Engineer: One aspartate on the target, the protealysin inhibitor emfourin from Rhodococcus, is ringed by asparagines from an antibody Fv.

The target sequence is MKVSLGVHGGLAAALAVGRPPLCIDTDDLDDAAAAELGRLVDAAAGSAARASADAEPRPDETNYEITIDRQDRSTVIAATDTTAGDDFIRLRDWISAHGSQ

The starting Fv is VH: QVQLVQSGAEVKKPGASVKVSCKASGYNFLVYEIHWVRQAPGQRPEWMGWISTYDGVSKYSQKFQDRVNLTRDTSASTVFMELINLRFEDTAIYYCIRDIHIGPWGQGTLVTVSS VL: EIVLTQSPLSLPVTLGQPASISCRSSQDLVNSNGNSLLNWFQQRPGQSPRRLIYKASNRASGVPDRFSGSGSGTDFTLRISRVEAEDIGVYYCMQYLQSPETFGQGTRLEIK

The two are predicted to dock like this:
């Protein structure tokens, strides 16, 4: 499984211009880290499926995209600072702390 | 606490079909695919295919593509493997697996093909 | 597909002595981050496979420290420093660099 975090818009995105997205491949993780990422992905993807229609982002707001690649299937979940639920925030923060590139 | 519980052993005649169930618990069923692997007596494990529990899309090994069908019942958190036109060489233990690297593996289902 | 070749296929050992099992891959198993994507499994009689080693050299949780893995690229070794009676079974290497994941032929560990 591969996860990646893209950041767009806002001041934080302006500071990240020209940098590749942060990526994690579970094939490179130890068992404990892979299990934690799996739990975070499970929660964020489940929450995103239930909540996806309710808010419009502001044009100047930071937008986050998390891409989850498994086998030959890819899932994208997205949020802004105003629309992100707790499960999304925990996954984003975990990728930021453990990701490379 | 993640568990995969498979249906019981089956004895079949050549030319028949078998349908093995795999019930998942302890995790979000829709987020993870399920792999199927078989192991004939004295042989290495052999990958048969996987199914996305989310949309039911499957991918099969070229060897089994014409004879295996994977389905799921999302309301029961259950995956099914059907193998048709059974042959003597299909005698094996069949496993469902959430993650081939880490597991868990199901407990296995012995399918015996005999005349 | 990636072919894994194990040697020996049958390994008689004396209790308390070391054992070594080799696995050779038809292709380099190193990914872009420098990790060799090879697992070792133990299958005791009548049981499903149990993962012992991942990423060529990392011991899985709950696996005794007498088990170790080494090697990279195409040549890998599983070592048991002191064989115990519970170690009887078949040992498989498995690659996960490419789908479908593939296994070696197995090495049957037996007590002399």
């Amino acid at each position: 499984m591969k996860v990646s975090l893209g950041v767009h818009g806002g001041l934080a995105a302006a500071l990240a211009v020209g940098r590749p997205p942060l990526c994690i491949d579970t094939d490179d993780l130890d068992d404990a880290a892979a299990a934690e990422l799996g739990r975070l992905v499970d929660a964020a993807a489940g929450s995103a499926a239930r909540a996806s229609a309710d808010a419009e982002p502001r044009p100047d707001e930071t937008n986050y995209e998390i891409t989850i690649d498994r086998q030959d299937r890819s899932t994208v979940i997205a949020a802004t600072d105003t629309t992100a639920g707790d499960d999304f925030i925990r996954l984003r923060d975990w990728i930021s702390a453990h990701g490379s590139q | 606490q993640v568990q995969l519980v498979q249906s019981g052993a089956e004895v079949k005649k050549p030319g028949a079909s078998v349908k093995v169930s795999c019930k998942a618990s302890g995790y979000n069923f829709l987020v993870y695919e399920i792999h199927w692997v078989r192991q004939a007596p004295g042989q290495r494990p052999e990958w048969m295919g996987w199914i996305s529990t989310y949309d039911g899309v499957s991918k099969y090994s070229q060897k089994f593509q014409d004879r295996v069908n994977l389905t799921r019942d999302t309301s029961a958190s259950t995956v099914f493997m059907e193998l048709i036109n059974l042959r003597f060489e299909d005698t094996a233990i069949y496993y469902c697996i959430r993650d081939i690297h880490i597991g868990p593996w199901g407990q296995g289902t012995l399918v015996t093909v005999s005349s | 597909e990636i072919v894994l070749t194990q040697s020996p296929l049958s390994l008689p050992v004396t209790l308390g002595q070391p054992a070594s099992i080799s696995c050779r891959s038809s292709q380099d198993l190193v990914n872009s981050n420098g990790n060799s994507l090879l697992n070792w499994f133990q299958q005791r009689p009548g049981q499903s496979p149990r993962r012992l080693i991942y990423k060529a050299s990392n011991r899985a949780s709950g696996v005794p420290d007498r088990f170790s893995g080494s090697g990279s690229g195409t040549d890998f070794t599983l070592r048991i420093s002191r064989v115990e009676a519970e170690d009887i079974g078949v040992y498989y290497c498995m690659q996960y660099l490419q789908s479908p994941e593939t296994f070696g032929q197995g090495t049957r560990l037996e007590i002399k």

Where does the antibody sit?

Analyst: That aspartate is D28, hydrogen-bonded by light N31, N33 and N35. The light chain also covers target D27, D30 and D31, while the heavy chain meets the helix around D42 and the R70 to R73 loop. All structures and binding effects here are computed, not measured. Numbering is sequential along each chain.

Engineer: So if I introduce Y to Q at heavy position 54, does predicted binding go down?

Analyst: No, it holds steady. The CDR-H2 tyrosine rests against target R73. Glutamine instead hydrogen-bonds to target T75, while heavy W50 and D55 pick up R73, perhaps compensating. The parent sequence, our best so far, stays.

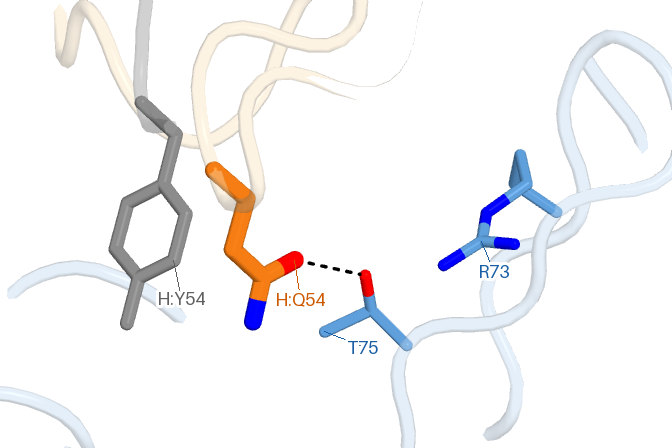
Y to Q at heavy position 54 beside target R73 and T75, with the old side chain gray, the new orange and the target blue. Each close-up shows one of several predicted models, with close polar atoms joined by dashes; some don't hold up in repeat predictions, and the text doesn't count them.

Engineer: Rank Y to T at heavy position 32, W to T at heavy 50 and A to R at light 60, together, against the parent sequence.

Analyst: The parent sequence is predicted to bind more strongly, and stays. Heavy Y32 meets target G38 and D42, heavy W50 lies against Q71 and D72, and light A60 grazes D31. The variant cannot be placed reliably, so lost aromatic packing is only a possible cause.

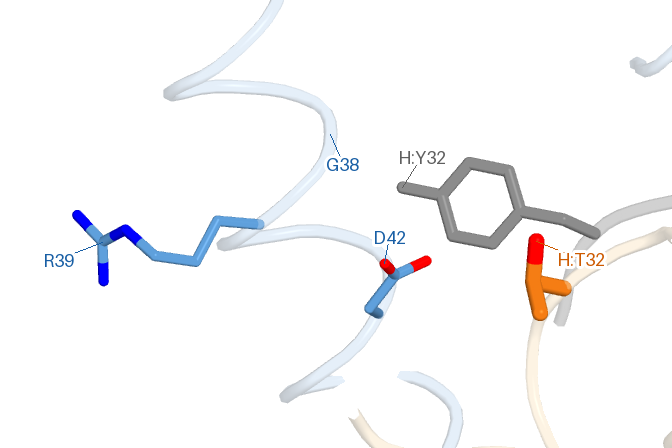
Y to T at heavy position 32, with target G38, R39 and D42.

Engineer: Are N to Y at heavy position 28, H to N at heavy 35 and S to R at light 99 tolerated together?

Analyst: Yes, and predicted affinity improves greatly. In CDR-H1, heavy N28 leans on target D42; tyrosine makes a backbone hydrogen bond there and covers A45, G46 and A49, whose small size leaves room for a ring. Light 99 goes from brushing target Q71 to a salt bridge with D27. Heavy 35 skims Q71 either way. No substitution earns sole credit, and all three enter the parent sequence.

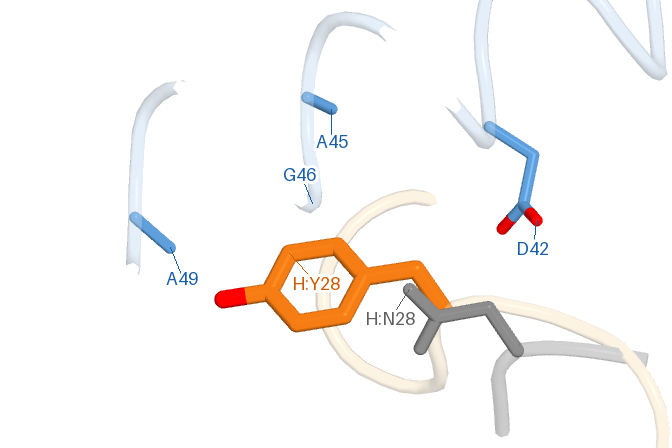
N to Y at heavy position 28, with target D42, A45, G46 and A49.

Engineer: Does combining N to D at light position 33, N to Q at light 35 and Y to R at light 96 hurt?

Analyst: Yes, modelled binding suffers badly, so they are dropped. Both asparagines hydrogen-bond to target D28, and the tyrosine lies against D27. No trustworthy arrangement emerges for the variant, though an aspartate beside D28 would plausibly repel it.

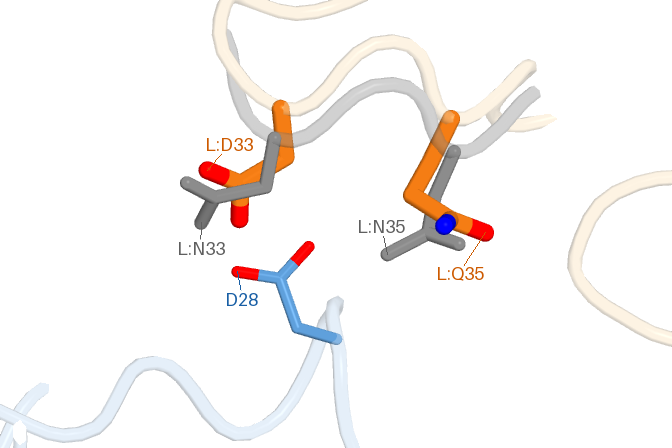
N to D at light position 33 and N to Q at light 35, overlaid on the earlier pose beside target D28.

Engineer: Does S to K at light position 61 undermine what the parent sequence does well?

Analyst: No, it keeps pace in the predictions, but is not adopted. Either residue at this CDR-L2 position only grazes target D31, and lysine gains no salt bridge.

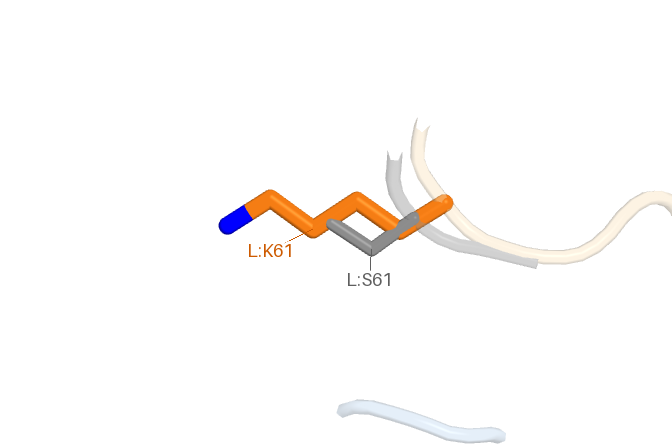
S to K at light position 61, with no target residue close enough to draw.

Engineer: If I introduce Y to F at heavy position 32, does predicted binding go down?

Analyst: Yes, it drops, so tyrosine stays. In the current parent sequence it lightly touches target M1, G38, V41 and R70. Phenylalanine settles against M1, and heavy S52 gains a hydrogen bond to target R73 while heavy E33 loses one to Q71. The hydroxyl may help seat this loop.

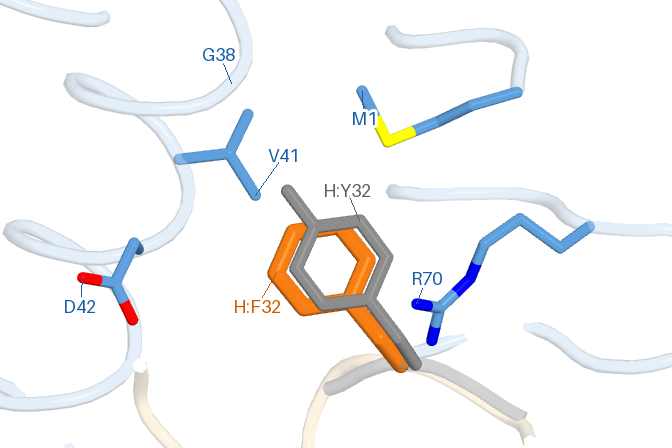
Y to F at heavy position 32, with target M1, G38, V41, D42 and R70.

Engineer: How does a variant with Y to R at heavy position 32, E to T at heavy 33 and Y to F at light 96 rank?

Analyst: The parent sequence is predicted to bind far more strongly, and remains. Its heavy E33 forms a salt bridge with target R70 and hydrogen-bonds to Q71. Removing that acid and adding arginine nearby may oppose R70, but the variant has no dependable placement, and light 96, against target D27, changes too.

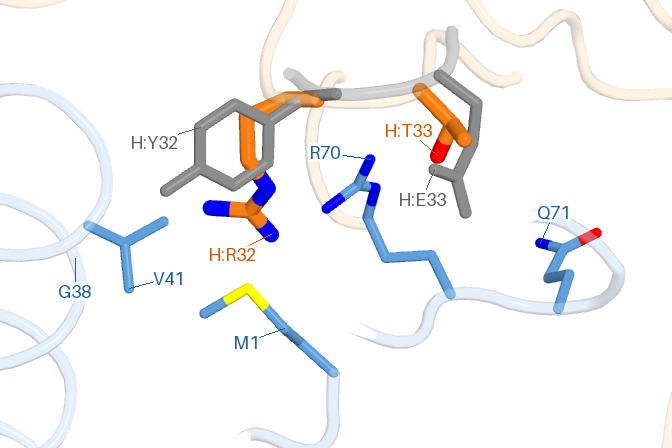
Y to R at heavy position 32 and E to T at heavy 33, overlaid on the earlier pose near target M1, R70 and Q71.

Engineer: Is N to K at light position 35 tolerated?

Analyst: No, predicted affinity falls, and asparagine stays. Its hydrogen bond to target D28 disappears, lysine finds no lasting partner, and the antibody sits differently. Hydrogen-bond geometry seems to matter more here than opposite charge.

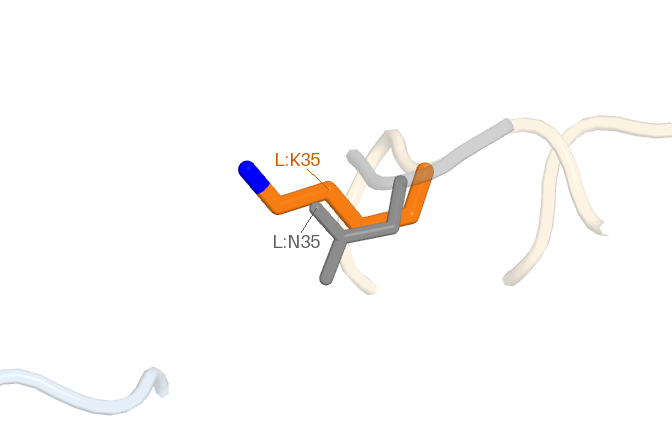
N to K at light position 35, with the old binder overlaid on the new pose and no target residue close enough to draw.

Engineer: Does V to I at heavy position 31 hurt modelled binding?

Analyst: No, it helps, and joins the parent sequence. Valine touches target A45 and makes a backbone hydrogen bond to R70. Isoleucine gives up that bond but keeps A45 and reaches I68 and T75, probably filling a nonpolar patch better. Heavy D99 also gains a salt bridge with target R70.

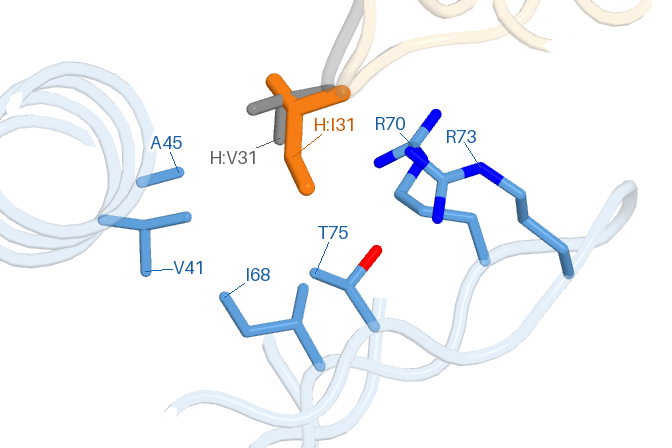
V to I at heavy position 31, with target A45, I68, R70 and T75.

Engineer: Do N to G at light position 35, Y to R at light 54 and Y to H at light 96 together undermine the parent sequence?

Analyst: Yes, severely in the predictions, so none is kept. The original residues meet target D27, D28, D30 and D31. The variant docks differently: glycine has no stable contact, arginine reaches target A84 and D86, and histidine reaches R58. These new contacts apparently cannot replace the old.

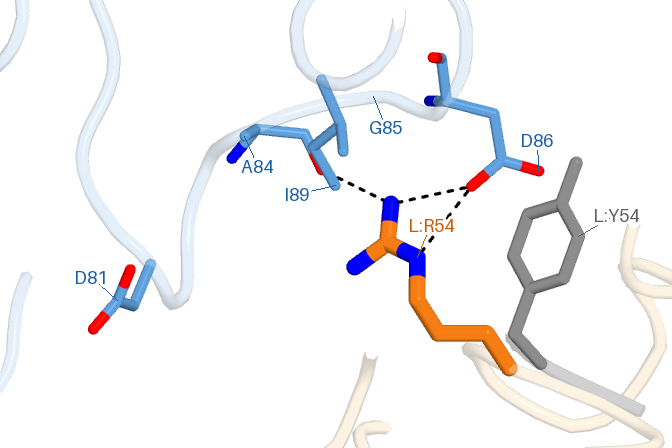
Y to R at light position 54 near target A84 and D86, with the old binder overlaid on the new pose.

Engineer: If I introduce Y to L at heavy position 28, Y to D at heavy 32 and Y to A at heavy 54, does predicted binding go down?

Analyst: Yes, sharply, and the tyrosines stay. Leucine retains only target G46, alanine loses R73, and heavy I31 leaves I68 and T75. Aspartate turns packing against target R70 into a salt bridge, and others form elsewhere. This round suggests that added charge pairs do not repay lost packing.

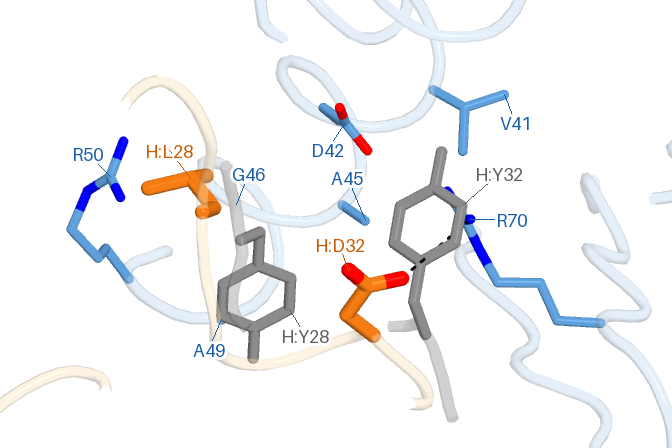
Y to L at heavy position 28 and Y to D at heavy 32, with target D42, A45, G46, A49 and R70.

Engineer: Is Y to F at light position 96 tolerated alone?

Analyst: No, computed affinity declines, so tyrosine remains. Both rings rest against target D27. The hydroxyl appears to matter, but the contacts do not show why.

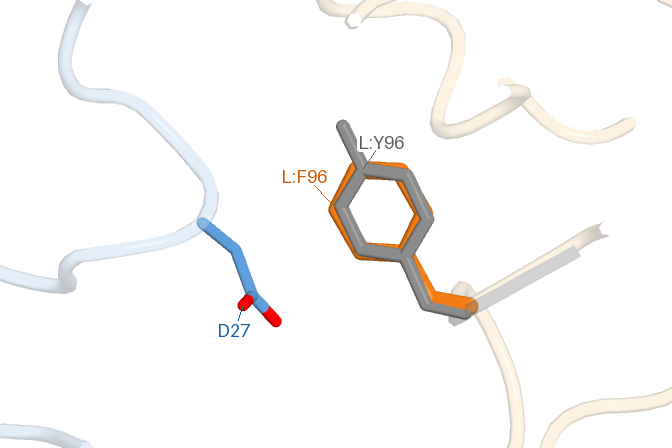
Y to F at light position 96, with target D27.

Engineer: Does N to S at heavy position 35 hurt?

Analyst: Yes, predicted binding weakens, and asparagine is retained. Both residues only skim target Q71, so the effect may be indirect. Heavy L30 loses its backbone hydrogen bond to target R73 and heavy I31 leaves I68, although hydrogen bonds to R70 and Q71 appear.

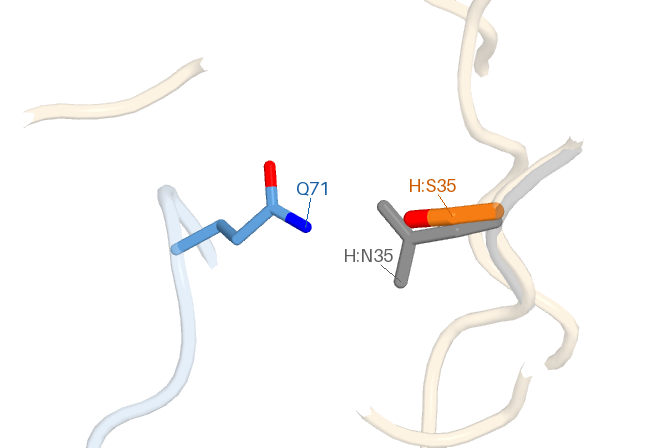
N to S at heavy position 35, with target Q71.

Engineer: Does I to L at heavy position 102 undermine the parent sequence?

Analyst: No, it improves predicted binding and is carried forward. The CDR-H3 isoleucine has no consistent contact, whereas leucine nestles against target A34. Branching farther from the backbone probably brings a methyl group within reach.

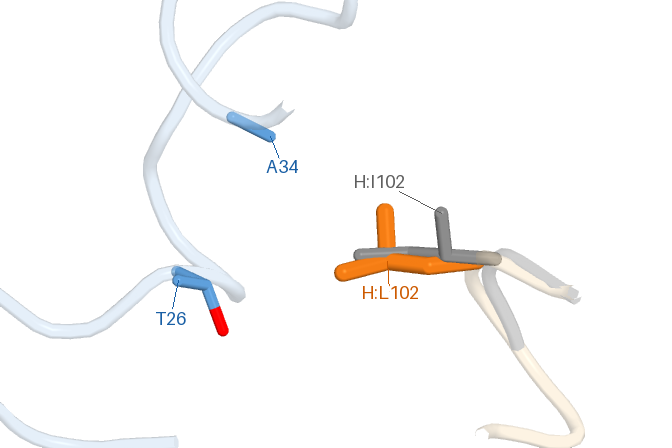
I to L at heavy position 102, with target T26 and A34.

Engineer: If I introduce Y to F at heavy position 27, does predicted binding go down?

Analyst: No, it stays about level, and the parent sequence stands. Either ring merely brushes target D42. Heavy Y28 and Y32 gain contact with D42, perhaps offsetting losses at target M1, R73 and T75.

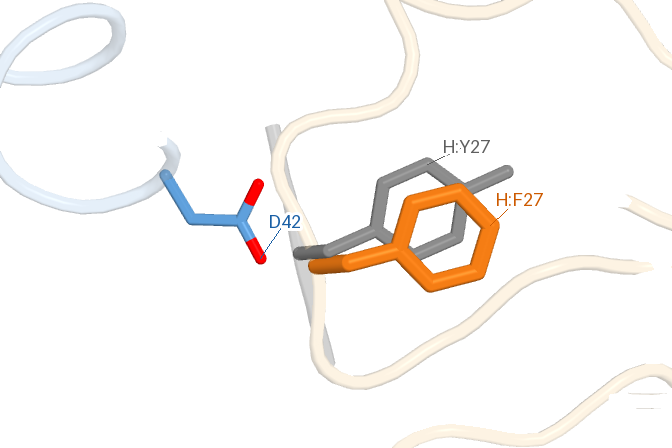
Y to F at heavy position 27, with target D42.

Engineer: Which design comes out best?

Analyst: The one carrying heavy Y28, I31, N35 and L102 with light R99, which is predicted to bind far better than the start.

Its sequence is VH: QVQLVQSGAEVKKPGASVKVSCKASGYYFLIYEINWVRQAPGQRPEWMGWISTYDGVSKYSQKFQDRVNLTRDTSASTVFMELINLRFEDTAIYYCIRDIHLGPWGQGTLVTVSS VL: EIVLTQSPLSLPVTLGQPASISCRSSQDLVNSNGNSLLNWFQQRPGQSPRRLIYKASNRASGVPDRFSGSGSGTDFTLRISRVEAEDIGVYYCMQYLQRPETFGQGTRLEIK

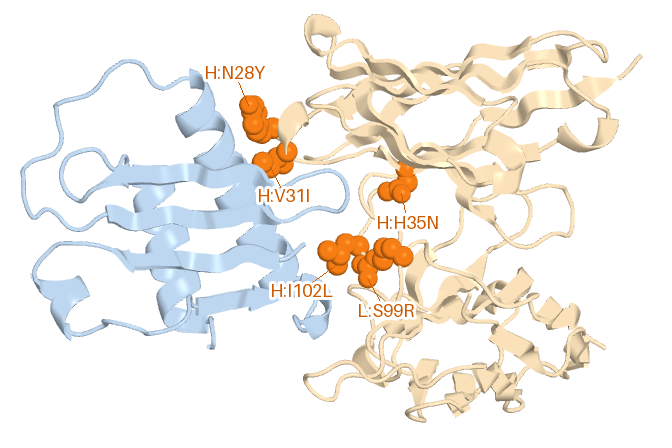
The final complex, with the target pale blue, the binder pale orange and side chains that differ from the start as orange spheres.

Engineer: What does this target want from a binder?

Analyst: At its acidic patch, the predictions favor well-placed polar groups: light N31, N33 and N35 around D28, light Y96 and R99 at D27, and light R51 and Y54 at D31. Its helix suits a ring at heavy 28, isoleucine at heavy 31 and leucine at heavy 102. Target R70 pairs with acids at heavy 33 and 99, while heavy W50 covers the neighboring Q71 and D72.

The predictions disfavor lysine at light 35, serine at heavy 35, and removing the hydroxyl from heavy Y32 or light Y96. Less directly, the combined substitutions argue against disturbing the asparagines around target D28 or trading aromatic packing for extra salt bridges.